# Side-chain recognition between a minibinder and a Bacillales group-specific protein

The starting design is a helical minibinder of 70 residues. Its target is a group-specific protein from Bacillales, and the sequence given may be just one domain of it.

Target: MGNIYSAQNIAAYFIYELNEQRVFINSEALQHLLAKVEMDWKSRFGHSAFSENVSSLTTSKYAVKEVYEAYKECGECHLQIPAKEWHLEYGKFQLVHRPYGVPAFTADEQMLINNIIAKYREVILKKVS

Starting design: GKSIREQLRELLEGLSDEELFKIGKEAAEEWEVDWDDDLIMFAVELAPSSFKSEEFLRLLLKAAKKFKAQ

The binder lays its third helix against two helical stretches of the target. Binder Phe42 and Leu46 cover a patch formed by target Ala29, His32, Lys119, Tyr120 and Val123, while binder Asp38 pairs with target Lys36 and Lys119. Ahead of this helix, binder Trp31, Val33 and Trp35 meet the target's C-terminal end. After it, the binder loop from Ser49 to Lys52 runs past target Phe24, Asn26 and Glu28.

All structures and outcomes here are computed predictions, not laboratory measurements. Each variant carries one substitution in the binder and is compared with the baseline, the best design up to that point.

## 1. Valine in place of Ser50

With valine in place of Ser50, the binder is predicted to associate with the target more readily. Serine hydrogen-bonds to target Asn26 and the backbone of Ala29, whereas valine rests against target Phe24 and Ala29. Nonpolar contact seems to be worth more here than those bonds, even though binder Glu45 also loses a backbone hydrogen bond to target His32. Val50 joins the baseline.

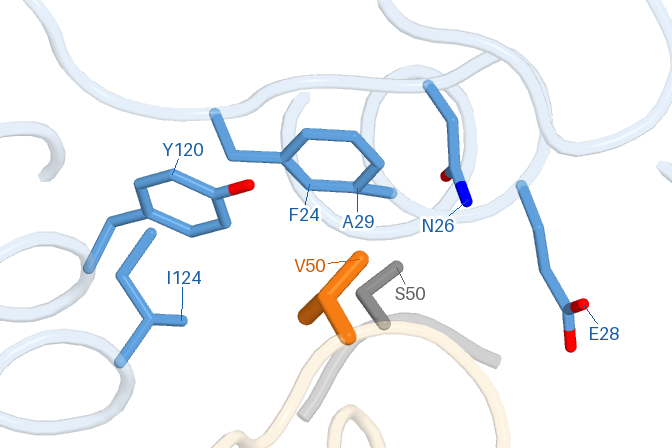
Valine (orange) in place of binder Ser50 (gray), with target residues including Phe24, Asn26 and Ala29 in blue. These views use one predicted model apiece and draw its polar contacts as dashes; the description keeps to bonds found in a majority of the models.

## 2. Asparagine in place of Ser49

Asparagine in place of Ser49 destabilizes the modelled complex. It keeps serine's contact with target Glu28 and adds a hydrogen bond to it, but binder Arg9 loses its salt bridge to the same glutamate. The exchange may be a poor one, or the larger side chain may fit less well. Serine stays.

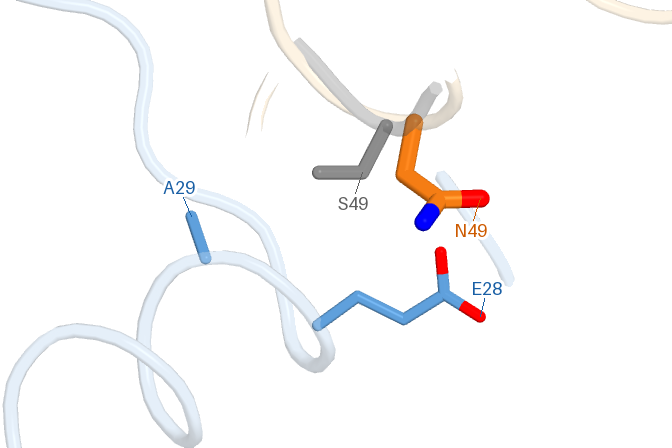
Asparagine in place of binder Ser49, beside target Glu28 and Ala29.

## 3. Arginine in place of Ser49

Predicted affinity falls sharply with arginine in place of Ser49. Serine lies against target Glu28, which might seem to invite a positive charge, but the variant cannot be placed reliably. Contacts therefore offer no explanation, and the baseline stands.

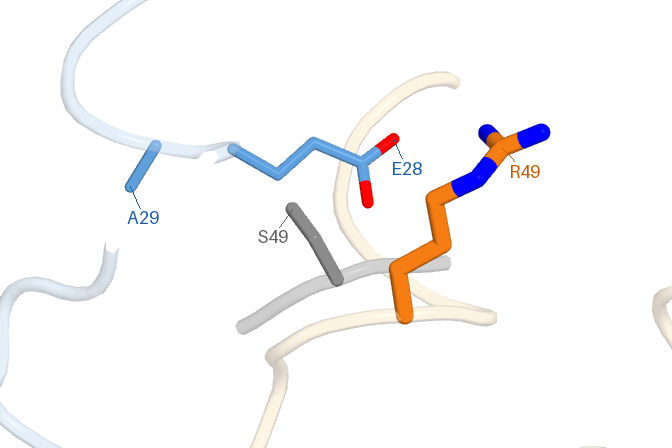
Arginine in place of binder Ser49, with target Glu28 and Ala29.

## 4. Methionine in place of Phe42

The variant with methionine in place of Phe42 is expected to associate less readily than the baseline. Both side chains touch target Lys36, Lys119 and Tyr120, but methionine trades His32 for Val123, which binder Trp35 and Leu46 cease to touch. A flexible chain probably fills this site less well than a flat ring. Phenylalanine is retained.

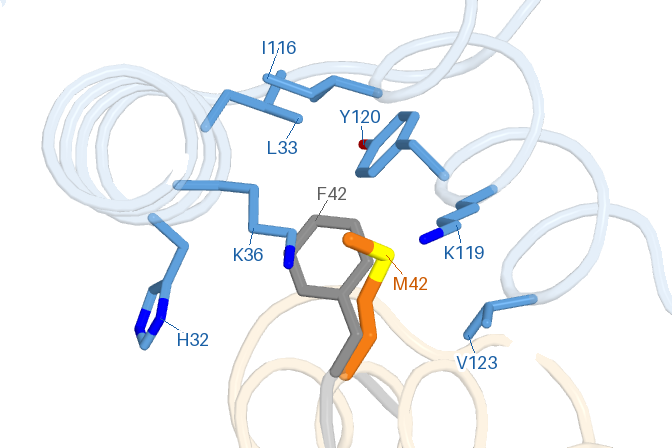
Methionine in place of binder Phe42, among target His32, Lys36, Lys119, Tyr120 and Val123.

## 5. Glutamine in place of Leu39

Glutamine in place of Leu39 greatly stabilizes the predicted complex. Leucine simply leans on target Lys119 and Glu122. Glutamine lies against target Lys119 and Val123 and hydrogen-bonds to Glu122 and the Lys119 backbone, so its amide appears better matched to this polar surface.

Nearby, binder Asp36 gains a salt bridge to target Lys119, and binder Asp38 settles against target Lys36. The gains seem to outweigh what is lost: the binder's Arg9 and Trp35 part from target Glu28 and Glu122, respectively. Gln39 is carried forward.

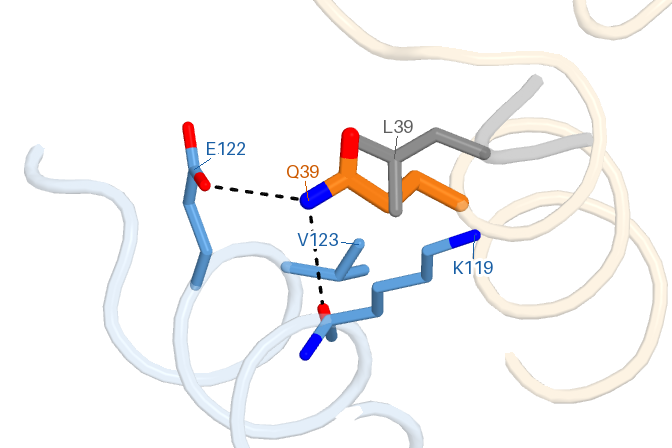
Glutamine in place of binder Leu39, with target Lys119, Glu122 and Val123.

## 6. Tyrosine in place of Ser49

Predicted affinity goes down with tyrosine in place of Ser49. In the current baseline, serine hydrogen-bonds to target Glu28, touches Glu76 and makes a backbone hydrogen bond with Asn26. Tyrosine merely rests on target Glu28. Taken with asparagine and arginine, this suggests that the loop needs a small residue here, and serine remains.

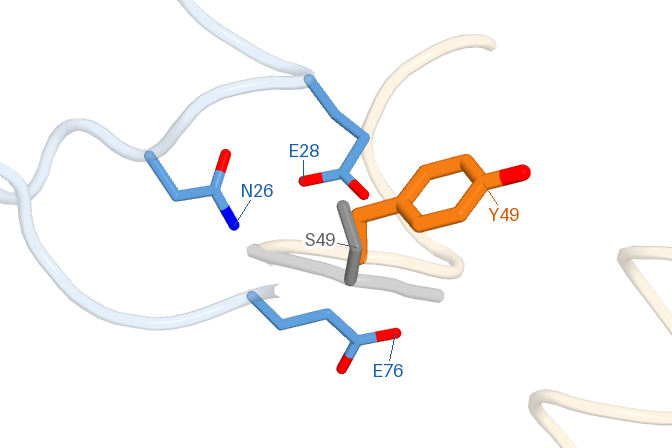
Tyrosine in place of binder Ser49, near target Asn26, Glu28 and Glu76.

## 7. Phenylalanine in place of Leu46

With phenylalanine in place of Leu46, the binder is predicted to associate far less readily. The ring keeps leucine's contacts with target Ala29, His32 and Tyr120 and exchanges Glu28 for Leu33. Binder Asp36 loses its salt bridge to target Lys119, although other contacts form, including binder Arg9's bridge to target Glu28. The extra bulk may shift how the helix sits. Leucine is kept.

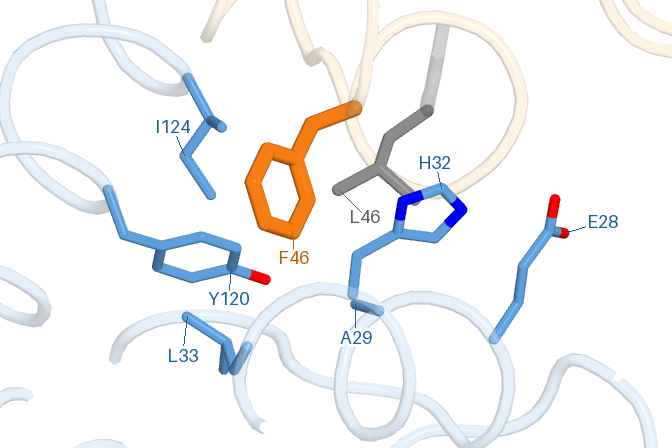
Phenylalanine in place of binder Leu46, among target Ala29, His32, Leu33 and Tyr120.

## 8. Tyrosine in place of Gln39

Tyrosine in place of Gln39 strongly destabilizes the computed complex. No dependable binding arrangement emerges, so its contacts are unknown. Plausibly, a rigid ring cannot reproduce glutamine's hydrogen bonds to target Glu122 and the Lys119 backbone. Glutamine stays.

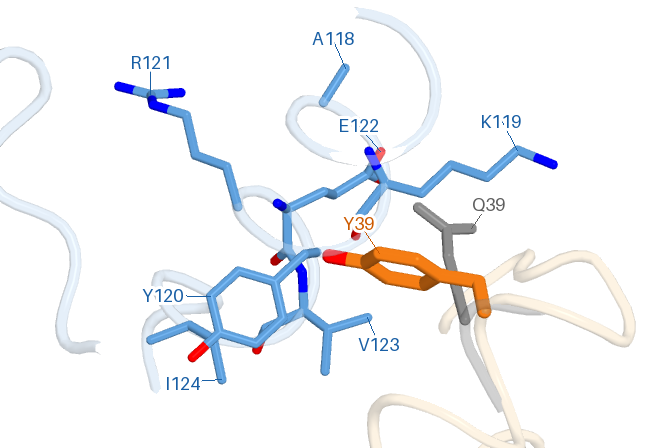
Tyrosine in place of binder Gln39, overlaid on the earlier design's pose beside target Lys119, Glu122 and Val123.

## 9. Alanine in place of Trp35

Predicted affinity drops steeply with alanine in place of Trp35. The indole covers target Val123 and Lys126, while alanine makes no lasting contact. A new hydrogen bond from binder Glu45 to target His32 apparently cannot make up for that broad surface. Tryptophan is retained.

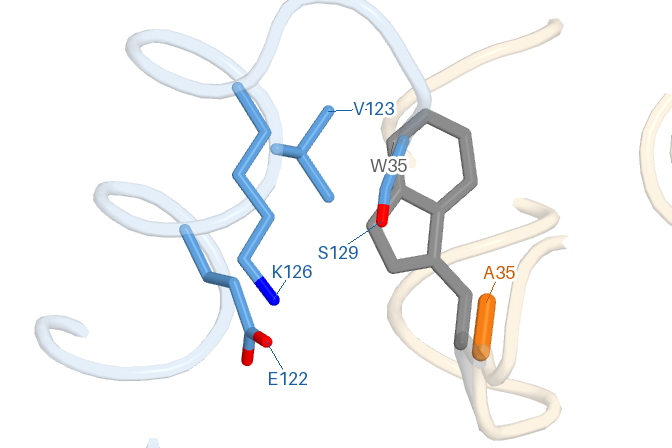
Alanine in place of binder Trp35, with target Glu122, Val123 and Lys126.

## 10. Alanine in place of Gly24

The variant with alanine in place of Gly24 is expected to associate less readily and is set aside. Neither residue, in the binder's second helix, touches the target consistently, and binder Glu45 gains a hydrogen bond to target His32. These contacts do not explain the result; the added methyl might disturb the binder's own packing.

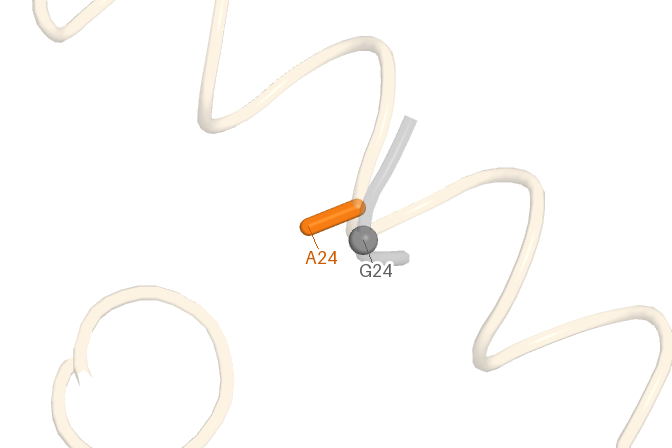
Alanine in place of binder Gly24, with no target residue close enough to show.

## 11. Isoleucine in place of Phe51

Isoleucine in place of Phe51 stabilizes the modelled complex. Phenylalanine in this loop sits against target Val123 and Ile124, which isoleucine only grazes. Direct contact thus does not account for the gain, though a smaller side chain may let the loop settle more comfortably. Ile51 enters the baseline.

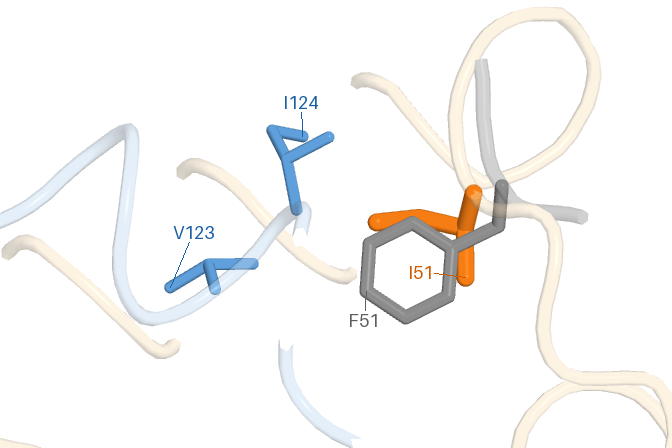
Isoleucine in place of binder Phe51, beside target Val123 and Ile124.

## 12. Phenylalanine in place of Leu46, alongside Ile51

On the new baseline, predicted affinity falls sharply with phenylalanine in place of Leu46. The ring holds target Ala29, His32 and Tyr120 but leaves Glu28, which again pairs with binder Arg9. Binder Phe42 shifts from target His32 to Lys119, and binder Ser49 loses its backbone hydrogen bond with target Asn26. In both backgrounds the ring seems to displace other parts of the interface, and leucine stays.

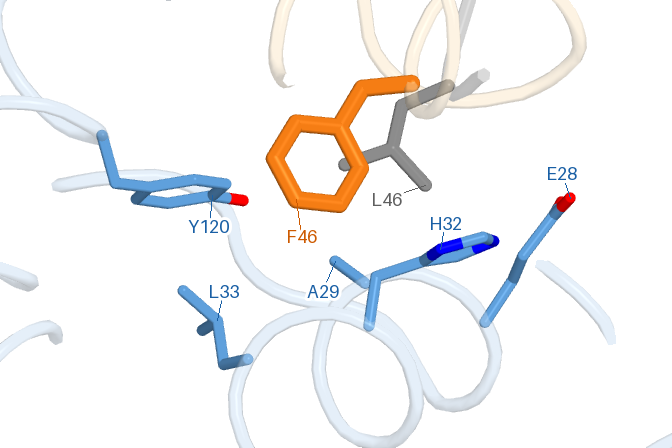
Phenylalanine in place of binder Leu46, with target Glu28, Ala29, His32 and Tyr120.

## 13. Glutamine in place of Asp38

With glutamine in place of Asp38, the binder is predicted to associate less readily. Aspartate forms salt bridges with target Lys36 and Lys119. Glutamine touches both but has no charge to offer them, which probably explains the decline. Binder Glu55 also loses touch with target Val128, while binder Arg9 gains a bridge to target Glu28. Aspartate is kept.

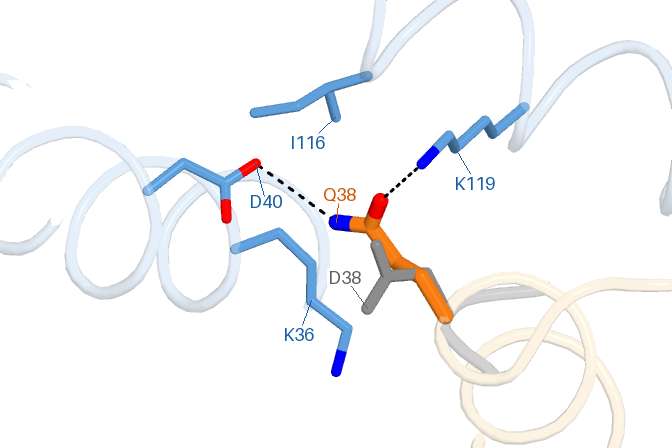
Glutamine in place of binder Asp38, near target Lys36 and Lys119.

## 14. Asparagine in place of Asp17

Asparagine in place of Asp17 leaves the predicted stability of the complex about unchanged. Either residue, on the binder's second helix, only brushes target Thr58, so charge seems to matter little at this edge. The baseline keeps aspartate.

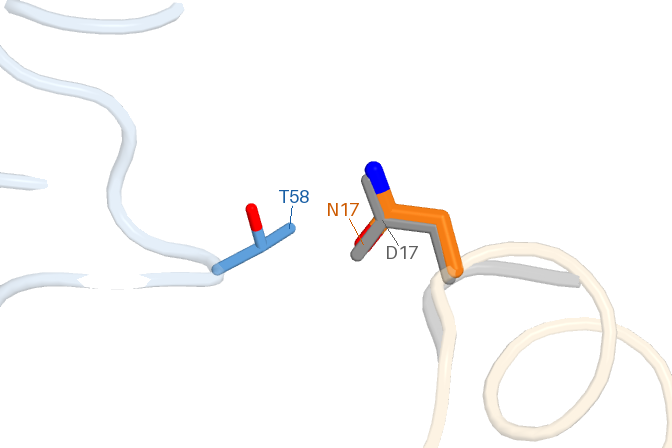
Asparagine in place of binder Asp17, beside target Thr58.

## 15. Glutamate in place of Phe42

Predicted affinity is far lower with glutamate in place of Phe42. The baseline ring touches target His32, Leu33, Lys36 and Tyr120. Glutamate keeps only His32, to which it hydrogen-bonds, and Tyr120, while binder Asp38 loses its salt bridge to target Lys36. Burying a carboxylate in this partly nonpolar site is probably costly despite the nearby lysines. Phenylalanine remains.

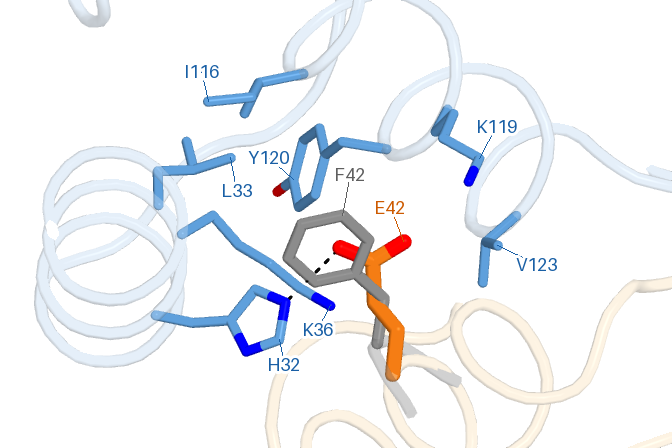
Glutamate in place of binder Phe42, among target His32, Leu33, Lys36 and Tyr120.

## 16. Tryptophan in place of Phe42

The variant with tryptophan in place of Phe42 is expected to associate about as readily as the baseline. The indole keeps target His32, Lys36 and Tyr120 and exchanges Leu33 for Lys119. Some contacts lapse elsewhere, including that of binder Leu46 with target Tyr120. Set beside methionine and glutamate, this suggests that the site favors an aromatic face. The substitution is not carried forward.

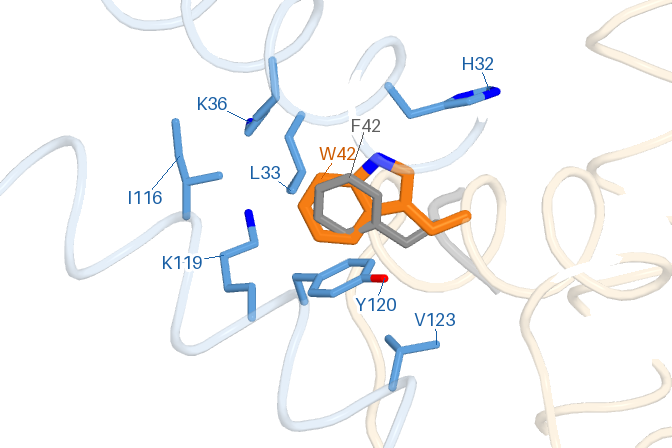
Tryptophan in place of binder Phe42, among target His32, Lys36, Lys119 and Tyr120.

## 17. Histidine in place of Arg9

Histidine in place of Arg9 destabilizes the computed complex. In this baseline, arginine reaches from the binder's first helix to form a salt bridge with target Glu76. Histidine makes no persistent contact, presumably because it is shorter and mostly uncharged. Arginine stays.

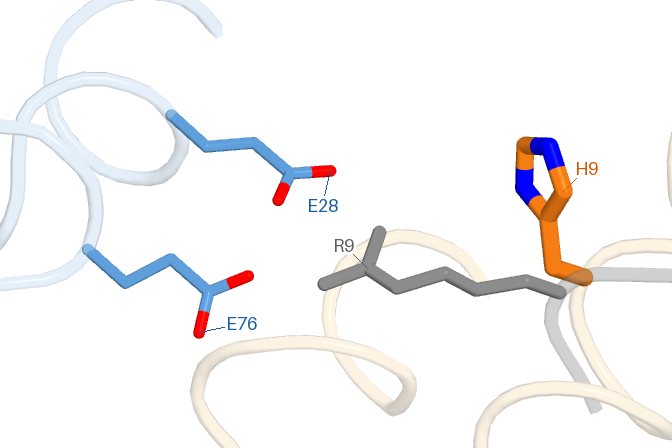
Histidine in place of binder Arg9, with target Glu28 and Glu76.

## The final design and what the target favors

The best design of the series has glutamine in place of Leu39, valine in place of Ser50 and isoleucine in place of Phe51. It is predicted to bind far better than the starting design, and its interface is modelled with confidence.

Final design: GKSIREQLRELLEGLSDEELFKIGKEAAEEWEVDWDDDQIMFAVELAPSVIKSEEFLRLLLKAAKKFKAQ

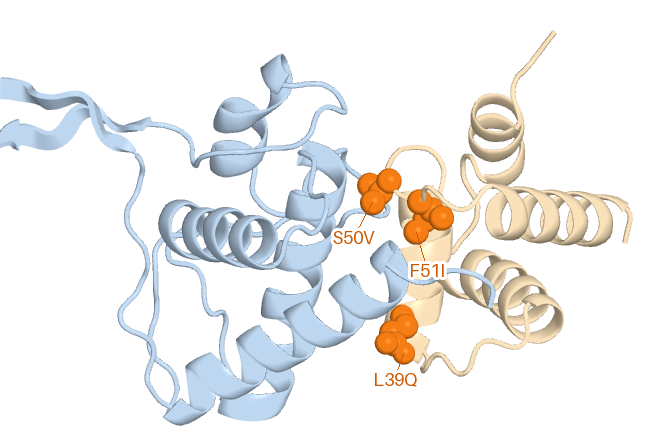
The whole final complex, with the target in pale blue, the binder in pale orange and the side chains of binder Gln39, Val50 and Ile51 as orange spheres.

The predictions favor an interface built around the binder's third helix. Position 42 calls for an aromatic ring, phenylalanine or tryptophan, against target His32 and Tyr120, with leucine at 46 beside it. The polar border is best served by aspartate at 38, between target Lys36 and Lys119, and glutamine at 39, hydrogen-bonded to target Glu122.

On the flanks, they favor tryptophan at binder position 35 over target Val123 and Lys126, and arginine at 9 within reach of the target's glutamates. The loop after the third helix does best with compact residues: serine at 49, valine at 50 against target Phe24, and isoleucine at 51.

They weigh against enlarging binder positions 24, 46 or 49, placing tyrosine at 39, removing the rings at 35 or 42, and giving up the charges at 9 or 38.